The target is the methylated-DNA-[protein]-cysteine S-methyltransferase DNA binding domain-containing protein from Dermabacteraceae.

Target sequence: MRMDDLTVERVLRTVEAIPPGRVAGYGQIGAIAGAGPRLVGRIMREWGSSVPWWRVTSHVGTVAPPLRARAFERWADEEITVRPDGGGCRMREAGADLDALREAANAAWADLPAPAADA

Starting nanobody (VHH), numbered sequentially along the chain: QVQLQESGGGLVQAGGSLRLSCAASERSISIKVRGWYRQAPGKEREFVATINSDGLLNYADSVKGRFTISRDNAKNTVYLQMNSLKPEDTAVYYCAARARERGVHRIYWGQGTQVTVSS

Predicted starting complex, target first:
Amino acid sequence: MRMDDLTVERVLRTVEAIPPGRVAGYGQIGAIAGAGPRLVGRIMREWGSSVPWWRVTSHVGTVAPPLRARAFERWADEEITVRPDGGGCRMREAGADLDALREAANAAWADLPAPAADA
Amino acid sequence: QVQLQESGGGLVQAGGSLRLSCAASERSISIKVRGWYRQAPGKEREFVATINSDGLLNYADSVKGRFTISRDNAKNTVYLQMNSLKPEDTAVYYCAARARERGVHRIYWGQGTQVTVSS
């Protein structure tokens, strides 16, 4: 049994909707896309290279250590400030407007079929 | 419609090498991710490797150092060089992509190519 392609696409399109200069947490993306944070993490590990993955953090703005060098290069281009401990950003400063993100994600999904109840 | 065609599978002795190819049928489509998954009998399909349009690479821990994903944009083809093959690499290998077709992002899968590694 394979991962639901529609769920994967909803997660990925939610990430694509995060504006430059902003971040969102795995759990926040999951709440919008209808997936738990662990499933979002798996989707990002497997498919995340196709989306602005550097805009995705933990709920407190932390980036996993192996990703930091590459993420922080992208953050410099987008003016996202690394916090003093070097582990990520301050969500208060860089966090995306979640209501706006939900609206953008729903618009980005408009062409997807309705989710199958038994998929 | 994007169609993905794998080739290059076969039977090989342990320690040997194979090179898989995946050609996409539509040159004009922006292909965001090309990757490889595999499925052994009775097991779930597992991630192997991806390469995105920016050239970022990602590998499953089980294949790091042995497999190399690469791309030839002129041929619209992605490759998986598999070295130091082990019997546990025996599986059907599937090419996968996320691509935009006629304004719609979709996930596409090939039909699969068998790789069998004899001890």

All structures and binding outcomes here were predicted from modeled complexes, and none was measured.

Trial 1 made the swap N52L in the binder's CDR2, and the variant was inferior by the score to its parent, the best design so far. N52 had rested against target S49 and hydrogen-bonded to its backbone. Leucine's side chain cannot make that bond, a plausible reason for the drop, although the variant could not be placed reliably on the target.

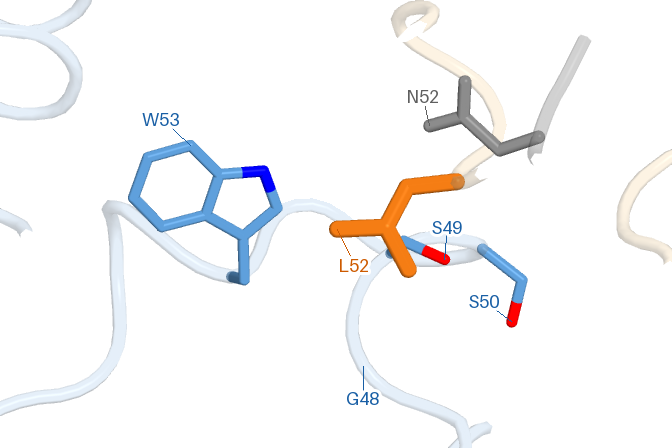
N52L overlaid on the parent's pose, with the old side chain gray, the new one orange and target G48, S49, S50 and W53 blue. The close-ups each come from a single predicted structure, whose polar contacts are dashed; only those that persist from model to model count as bonds in the text.

Trial 2, R98F+V104N in CDR3, was far inferior. In the parent, R98 formed salt bridges with target E9 and E16 and lay against target L12 and W47, while V104 touched target D111. The variant's position on the target was uncertain. Removing a positive charge from between the glutamates probably hurt, but the paired swaps could not be judged separately.

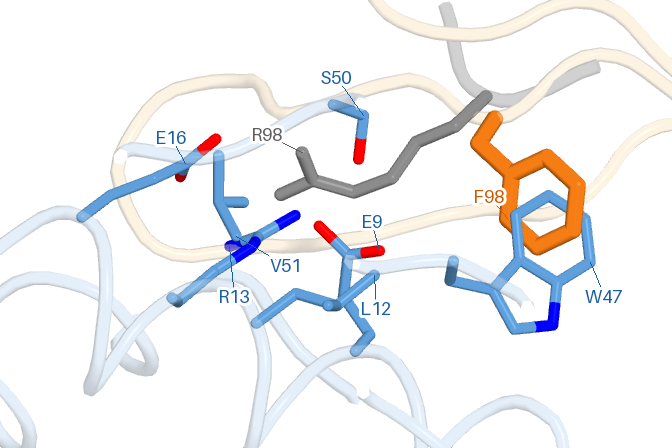
R98F overlaid on the parent's pose, among target E9, L12, R13, E16 and W47.

In trial 3, G103S left the score about level, and the parent was retained. Neither glycine nor serine at this CDR3 position made lasting contact with the target, so the added hydroxyl apparently had no partner there.

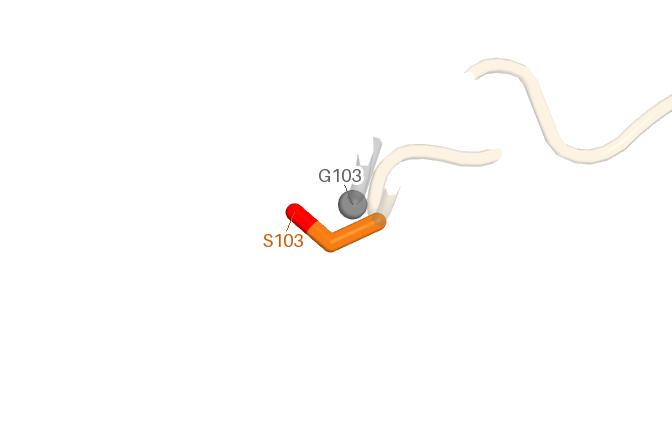
G103S, with no target residue close enough to draw.

Trial 4 introduced R34M in CDR1, which was superior by the score and became the parent. Neither side chain engaged the target steadily, but elsewhere binder R106 gained a salt bridge to target D111. The contacts at position 34 did not explain the gain, which may have come indirectly through the binder's own structure.

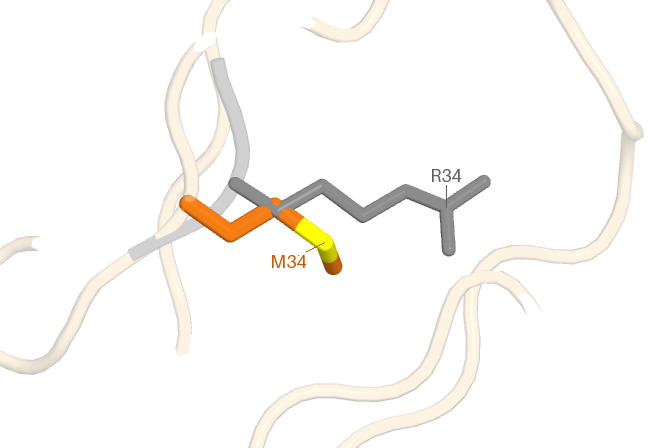
R34M, with no target residue within drawing range.

Trial 5 combined K32T+L57A, and the pair proved superior and was carried forward. In CDR1, K32 had leaned on target S50, which threonine only grazed. Position 57 in CDR2 had no steady target contact before or after. Binder T50 gained packing against target E46, while binder V33 and R98 lost contacts with target S50. This suggested a small shift in seating, though neither swap could be credited alone.

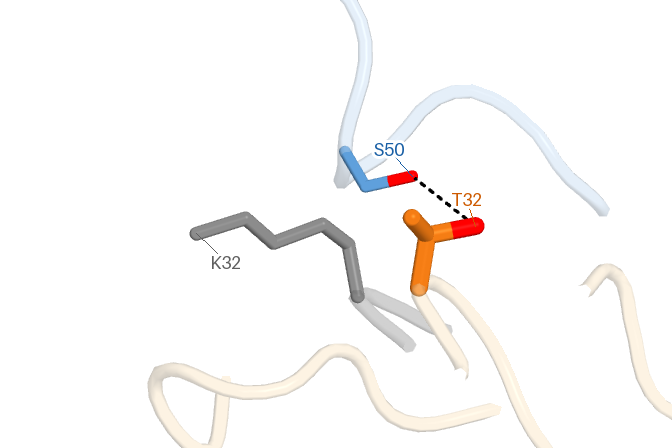
K32T beside target S50.

With T32I+A97T, trial 6 was inferior to the parent. Isoleucine pressed against target S50 where threonine had only brushed it, and CDR3 position 97 stayed at the fringe of target W47. Binder V33 and R98 regained their contacts with target S50, and binder H105 gained a hydrogen bond to target E16, but binder T50 lost its packing on target E46. The pair seemed to undo the shift of trial 5, and the added contacts brought no net benefit.

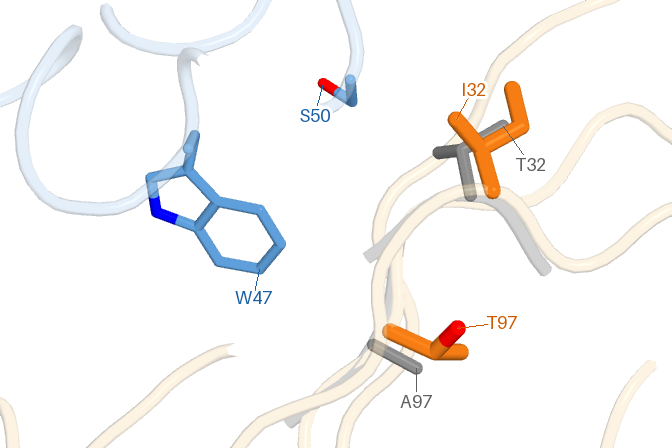
T32I+A97T with target W47 and S50.

The swaps in trial 7 were N58H+I107E, and the result was far inferior by the score. I107 in CDR3 had nestled against target D5, V8 and W47, whereas N58 in CDR2 only skimmed target R45 and S49 in this parent. Modeling gave no dependable pose for the variant. A glutamate beside an aspartate and a nonpolar patch was a likely mismatch, although N58H may have contributed.

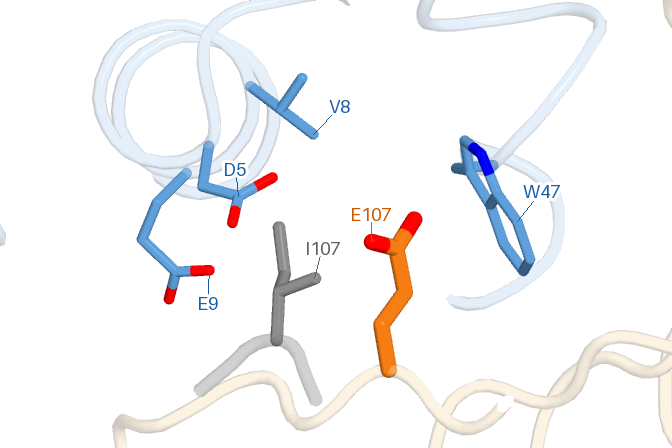
I107E with target D5, V8, E9 and W47.

Trial 8 tested R98W, which came out far inferior. Tryptophan kept the packing against target L12 and W47 and reached target V51, and binder T32 gained a backbone hydrogen bond to target S50. However, the salt bridges to target E9 and E16 were gone. Those appeared to be worth more than either extra nonpolar contact or relief from the like charge of nearby target R13.

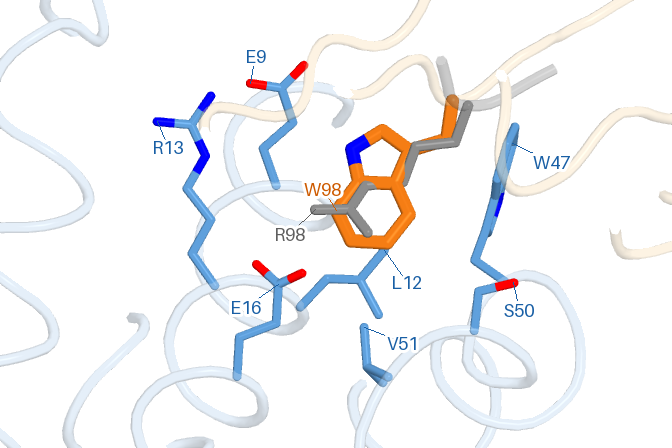
R98W among target E9, L12, R13, E16, W47 and V51.

In trial 9, the CDR2 swap L56F was superior by the score and joined the parent. Leucine and phenylalanine both lay against target S49 and R70. Since the partners were unchanged, the gain probably came from a better fit: a broad aromatic ring can cover more surface and sits well against the flat end of an arginine.

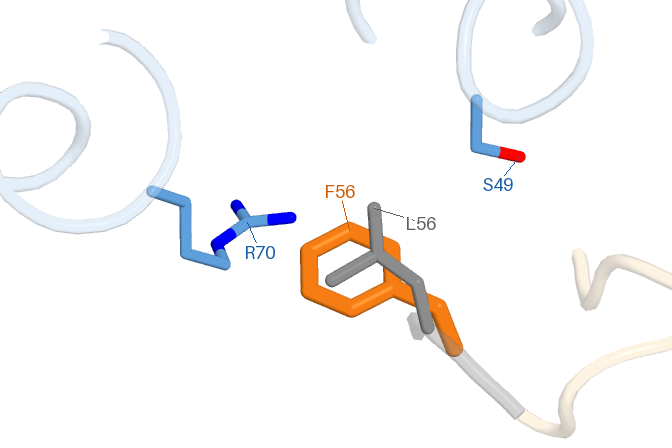
L56F beside target S49 and R70.

Trial 10, R106G in CDR3, was about even with the parent and was not kept. The salt bridge to target D111 disappeared, leaving glycine in marginal contact with target E9. That bridge therefore seemed dispensable, which also made it a doubtful explanation for the gain in trial 4.

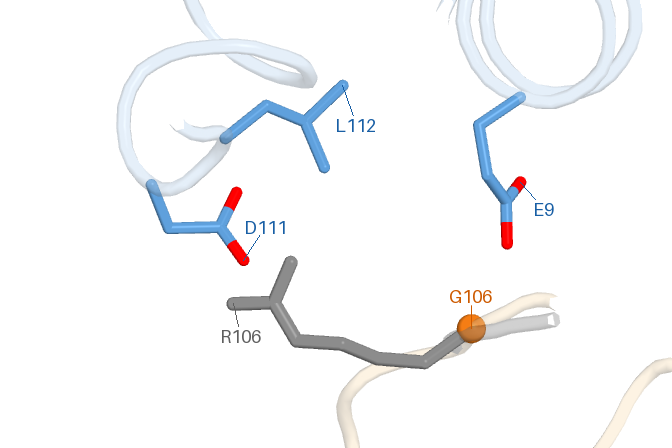
R106G with target E9, D111 and L112.

Trial 11 paired S53D+H105F and scored much like the parent, which stayed in place. In CDR2, aspartate made a hydrogen bond to target S50 where serine had no steady contact, and binder T32 also settled against that residue. Position 105 in CDR3 kept its hydrogen bond to target R13. Because that bond used the binder's backbone, it could presumably survive a change of side chain.

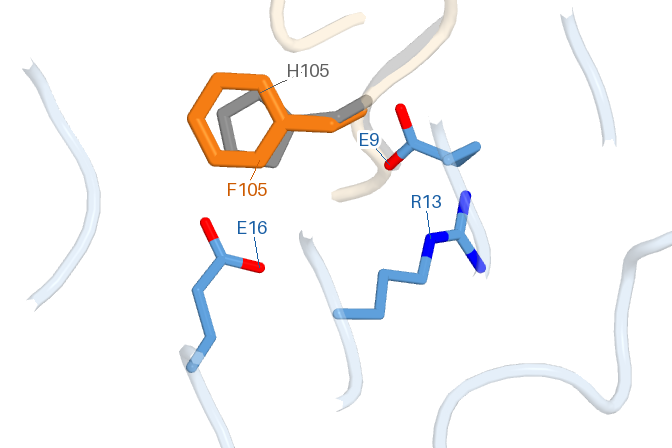
H105F near target E9, R13 and E16.

T32Q, in trial 12, made no appreciable difference to the score and was set aside. Where threonine had hardly reached target S50, glutamine packed against it and added a backbone hydrogen bond. As in trial 11, closer contact with this serine brought no predicted advantage.

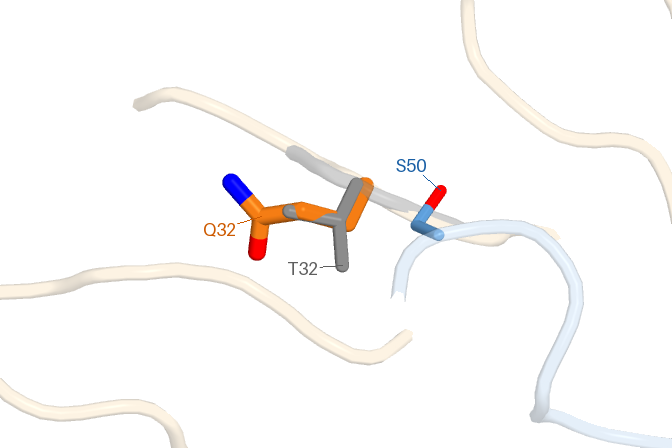
T32Q beside target S50.

Trial 13 put F56G+N58Q into CDR2 and gave an inferior variant. Glycine lost the ring's packing against target R70 and kept only a trace of contact with target S49. N58, which in this parent hydrogen-bonded to the backbone of target R45, gave way to a longer amide that scarcely met that residue. Either loss could have accounted for the drop.

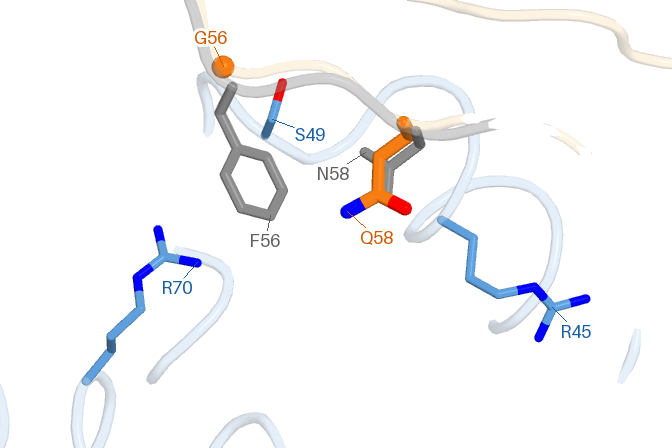
F56G+N58Q with target R45, S49 and R70.

In trial 14, R98M was far inferior by the score. Methionine preserved the packing against target L12 and W47 but could not form salt bridges with target E9 and E16. Binder R100 picked up a salt bridge and binder H105 a hydrogen bond to E16, while binder I107 lost contact with target D5. Together with R98W, this suggested that the charge was needed at position 98 itself and that neighbors could not stand in for it.

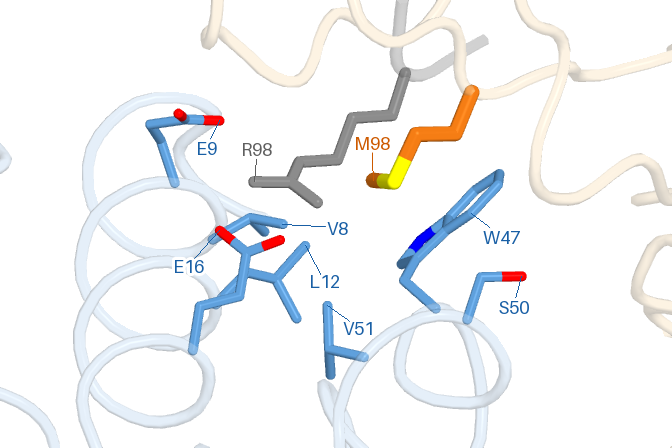
R98M among target V8, E9, L12, E16 and W47.

Trial 15 carried N52G+R106S and ranked as inferior. Glycine gave up the hydrogen bond to the backbone of target S49 and most of the contact there, and serine lost the salt bridge to target D111. Binder T32 gained packing on target S50, while framework residue W109 lost its packing on target D5. Since removing R106 had been tolerated in trial 10, N52G was the likelier cause.

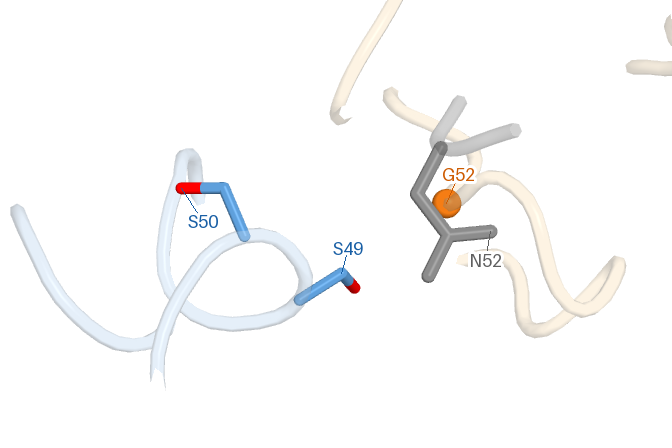
N52G beside target S49 and S50.

For trial 16 the swap was N58F, and the score placed it as inferior to the parent. The ring lay against target R45 but could not reproduce asparagine's hydrogen bond to that residue's backbone. Binder D61, in the framework, also lost its salt bridge to the same arginine. Polar contacts seemed to suit this spot better than nonpolar bulk.

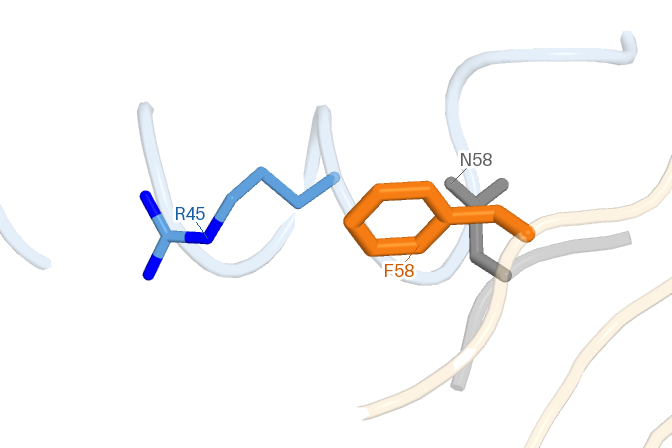
N58F beside target R45.

Trial 17, T32S+N52G, was inferior by the score. Serine fitted against target S50 more closely than threonine had, while glycine again lost the hydrogen bond and packing at target S49. N52G was not tested alone, but this result agreed with trials 1 and 15 in pointing to a need for the asparagine.

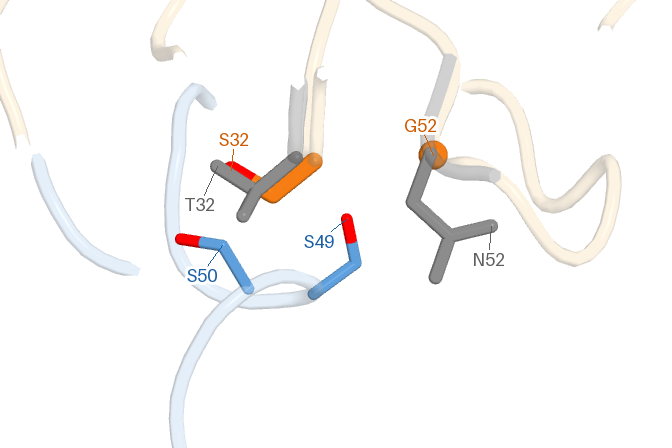
T32S+N52G with target S49 and S50.

Trial 18 applied R106N+I107N to CDR3, with a far inferior result. Position 106 lost its salt bridge to target D111, and position 107 still met target D5 but no longer target V8 or W47. Given the tolerance for R106G, the lost hydrophobic packing was the more probable cause, consistent with the large drop that accompanied I107E.

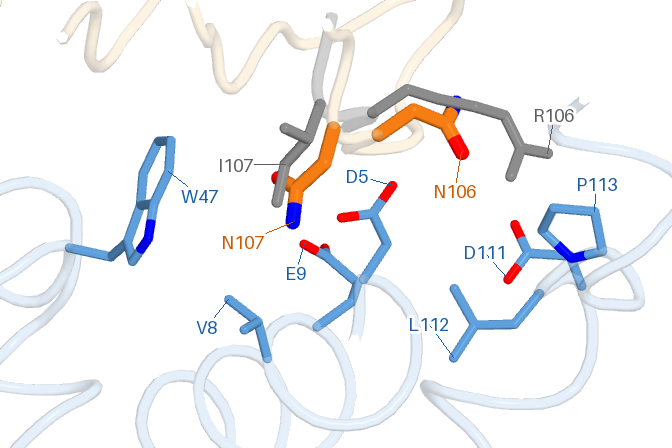
R106N+I107N with target D5, V8, W47 and D111.

In trial 19, A99I was on a par with the parent and was not adopted. Although it adjoined binder R98 in CDR3, neither alanine nor isoleucine held a contact with the target, so the extra bulk apparently lay outside the interface.

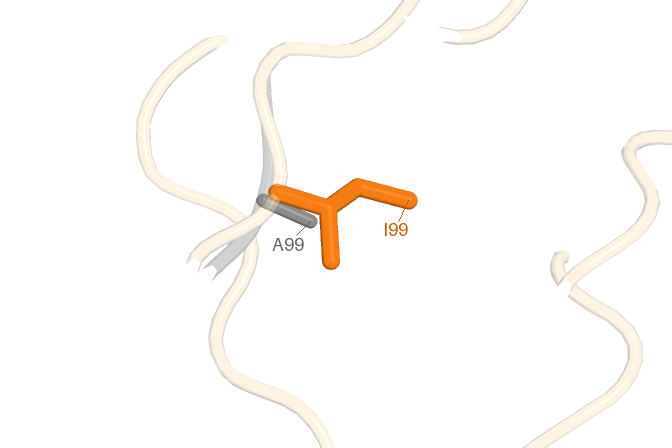
A99I, with no target residue near enough to show.

The best design overall was the one from trial 9, carrying K32T+R34M+L56F+L57A. It was far superior to the start by the score, and its interface was predicted with confidence.

Final sequence: QVQLQESGGGLVQAGGSLRLSCAASERSISITVMGWYRQAPGKEREFVATINSDGFANYADSVKGRFTISRDNAKNTVYLQMNSLKPEDTAVYYCAARARERGVHRIYWGQGTQVTVSS

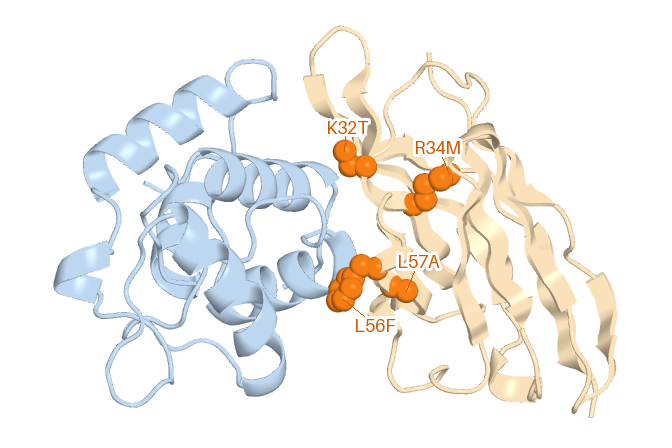
The whole final complex, with the target pale blue, the binder pale orange and the side chains that differ from the start as orange spheres.

The predictions favored a binder that surrounded target W47 with nonpolar surface and met the nearby glutamates with a positive charge. Arginine at binder position 98 did both, and every variant lacking it was far inferior. Position 107 appeared to need a hydrophobic side chain such as isoleucine against target V8 and W47, although it was changed only in pairs. Binder V33, Y37 and A96 also lined target W47, binder Y37, F47 and T50 met target E46, and binder W109 met target D5, but none of these was varied.

In CDR2, the predictions favored asparagines at 52 and 58, hydrogen-bonded to the target backbone at S49 and R45 respectively, and an aromatic ring at 56 against target S49 and R70. Binder M34 and the pair of T32 and A57 were also preferred, for less evident reasons. Binder positions 53, 99, 103, 105 and 106 each tolerated a swap. The changes to avoid were uncharged residues at 98, polar or acidic ones at 107, and replacement of either asparagine, while extra contact with target S50 offered no predicted gain.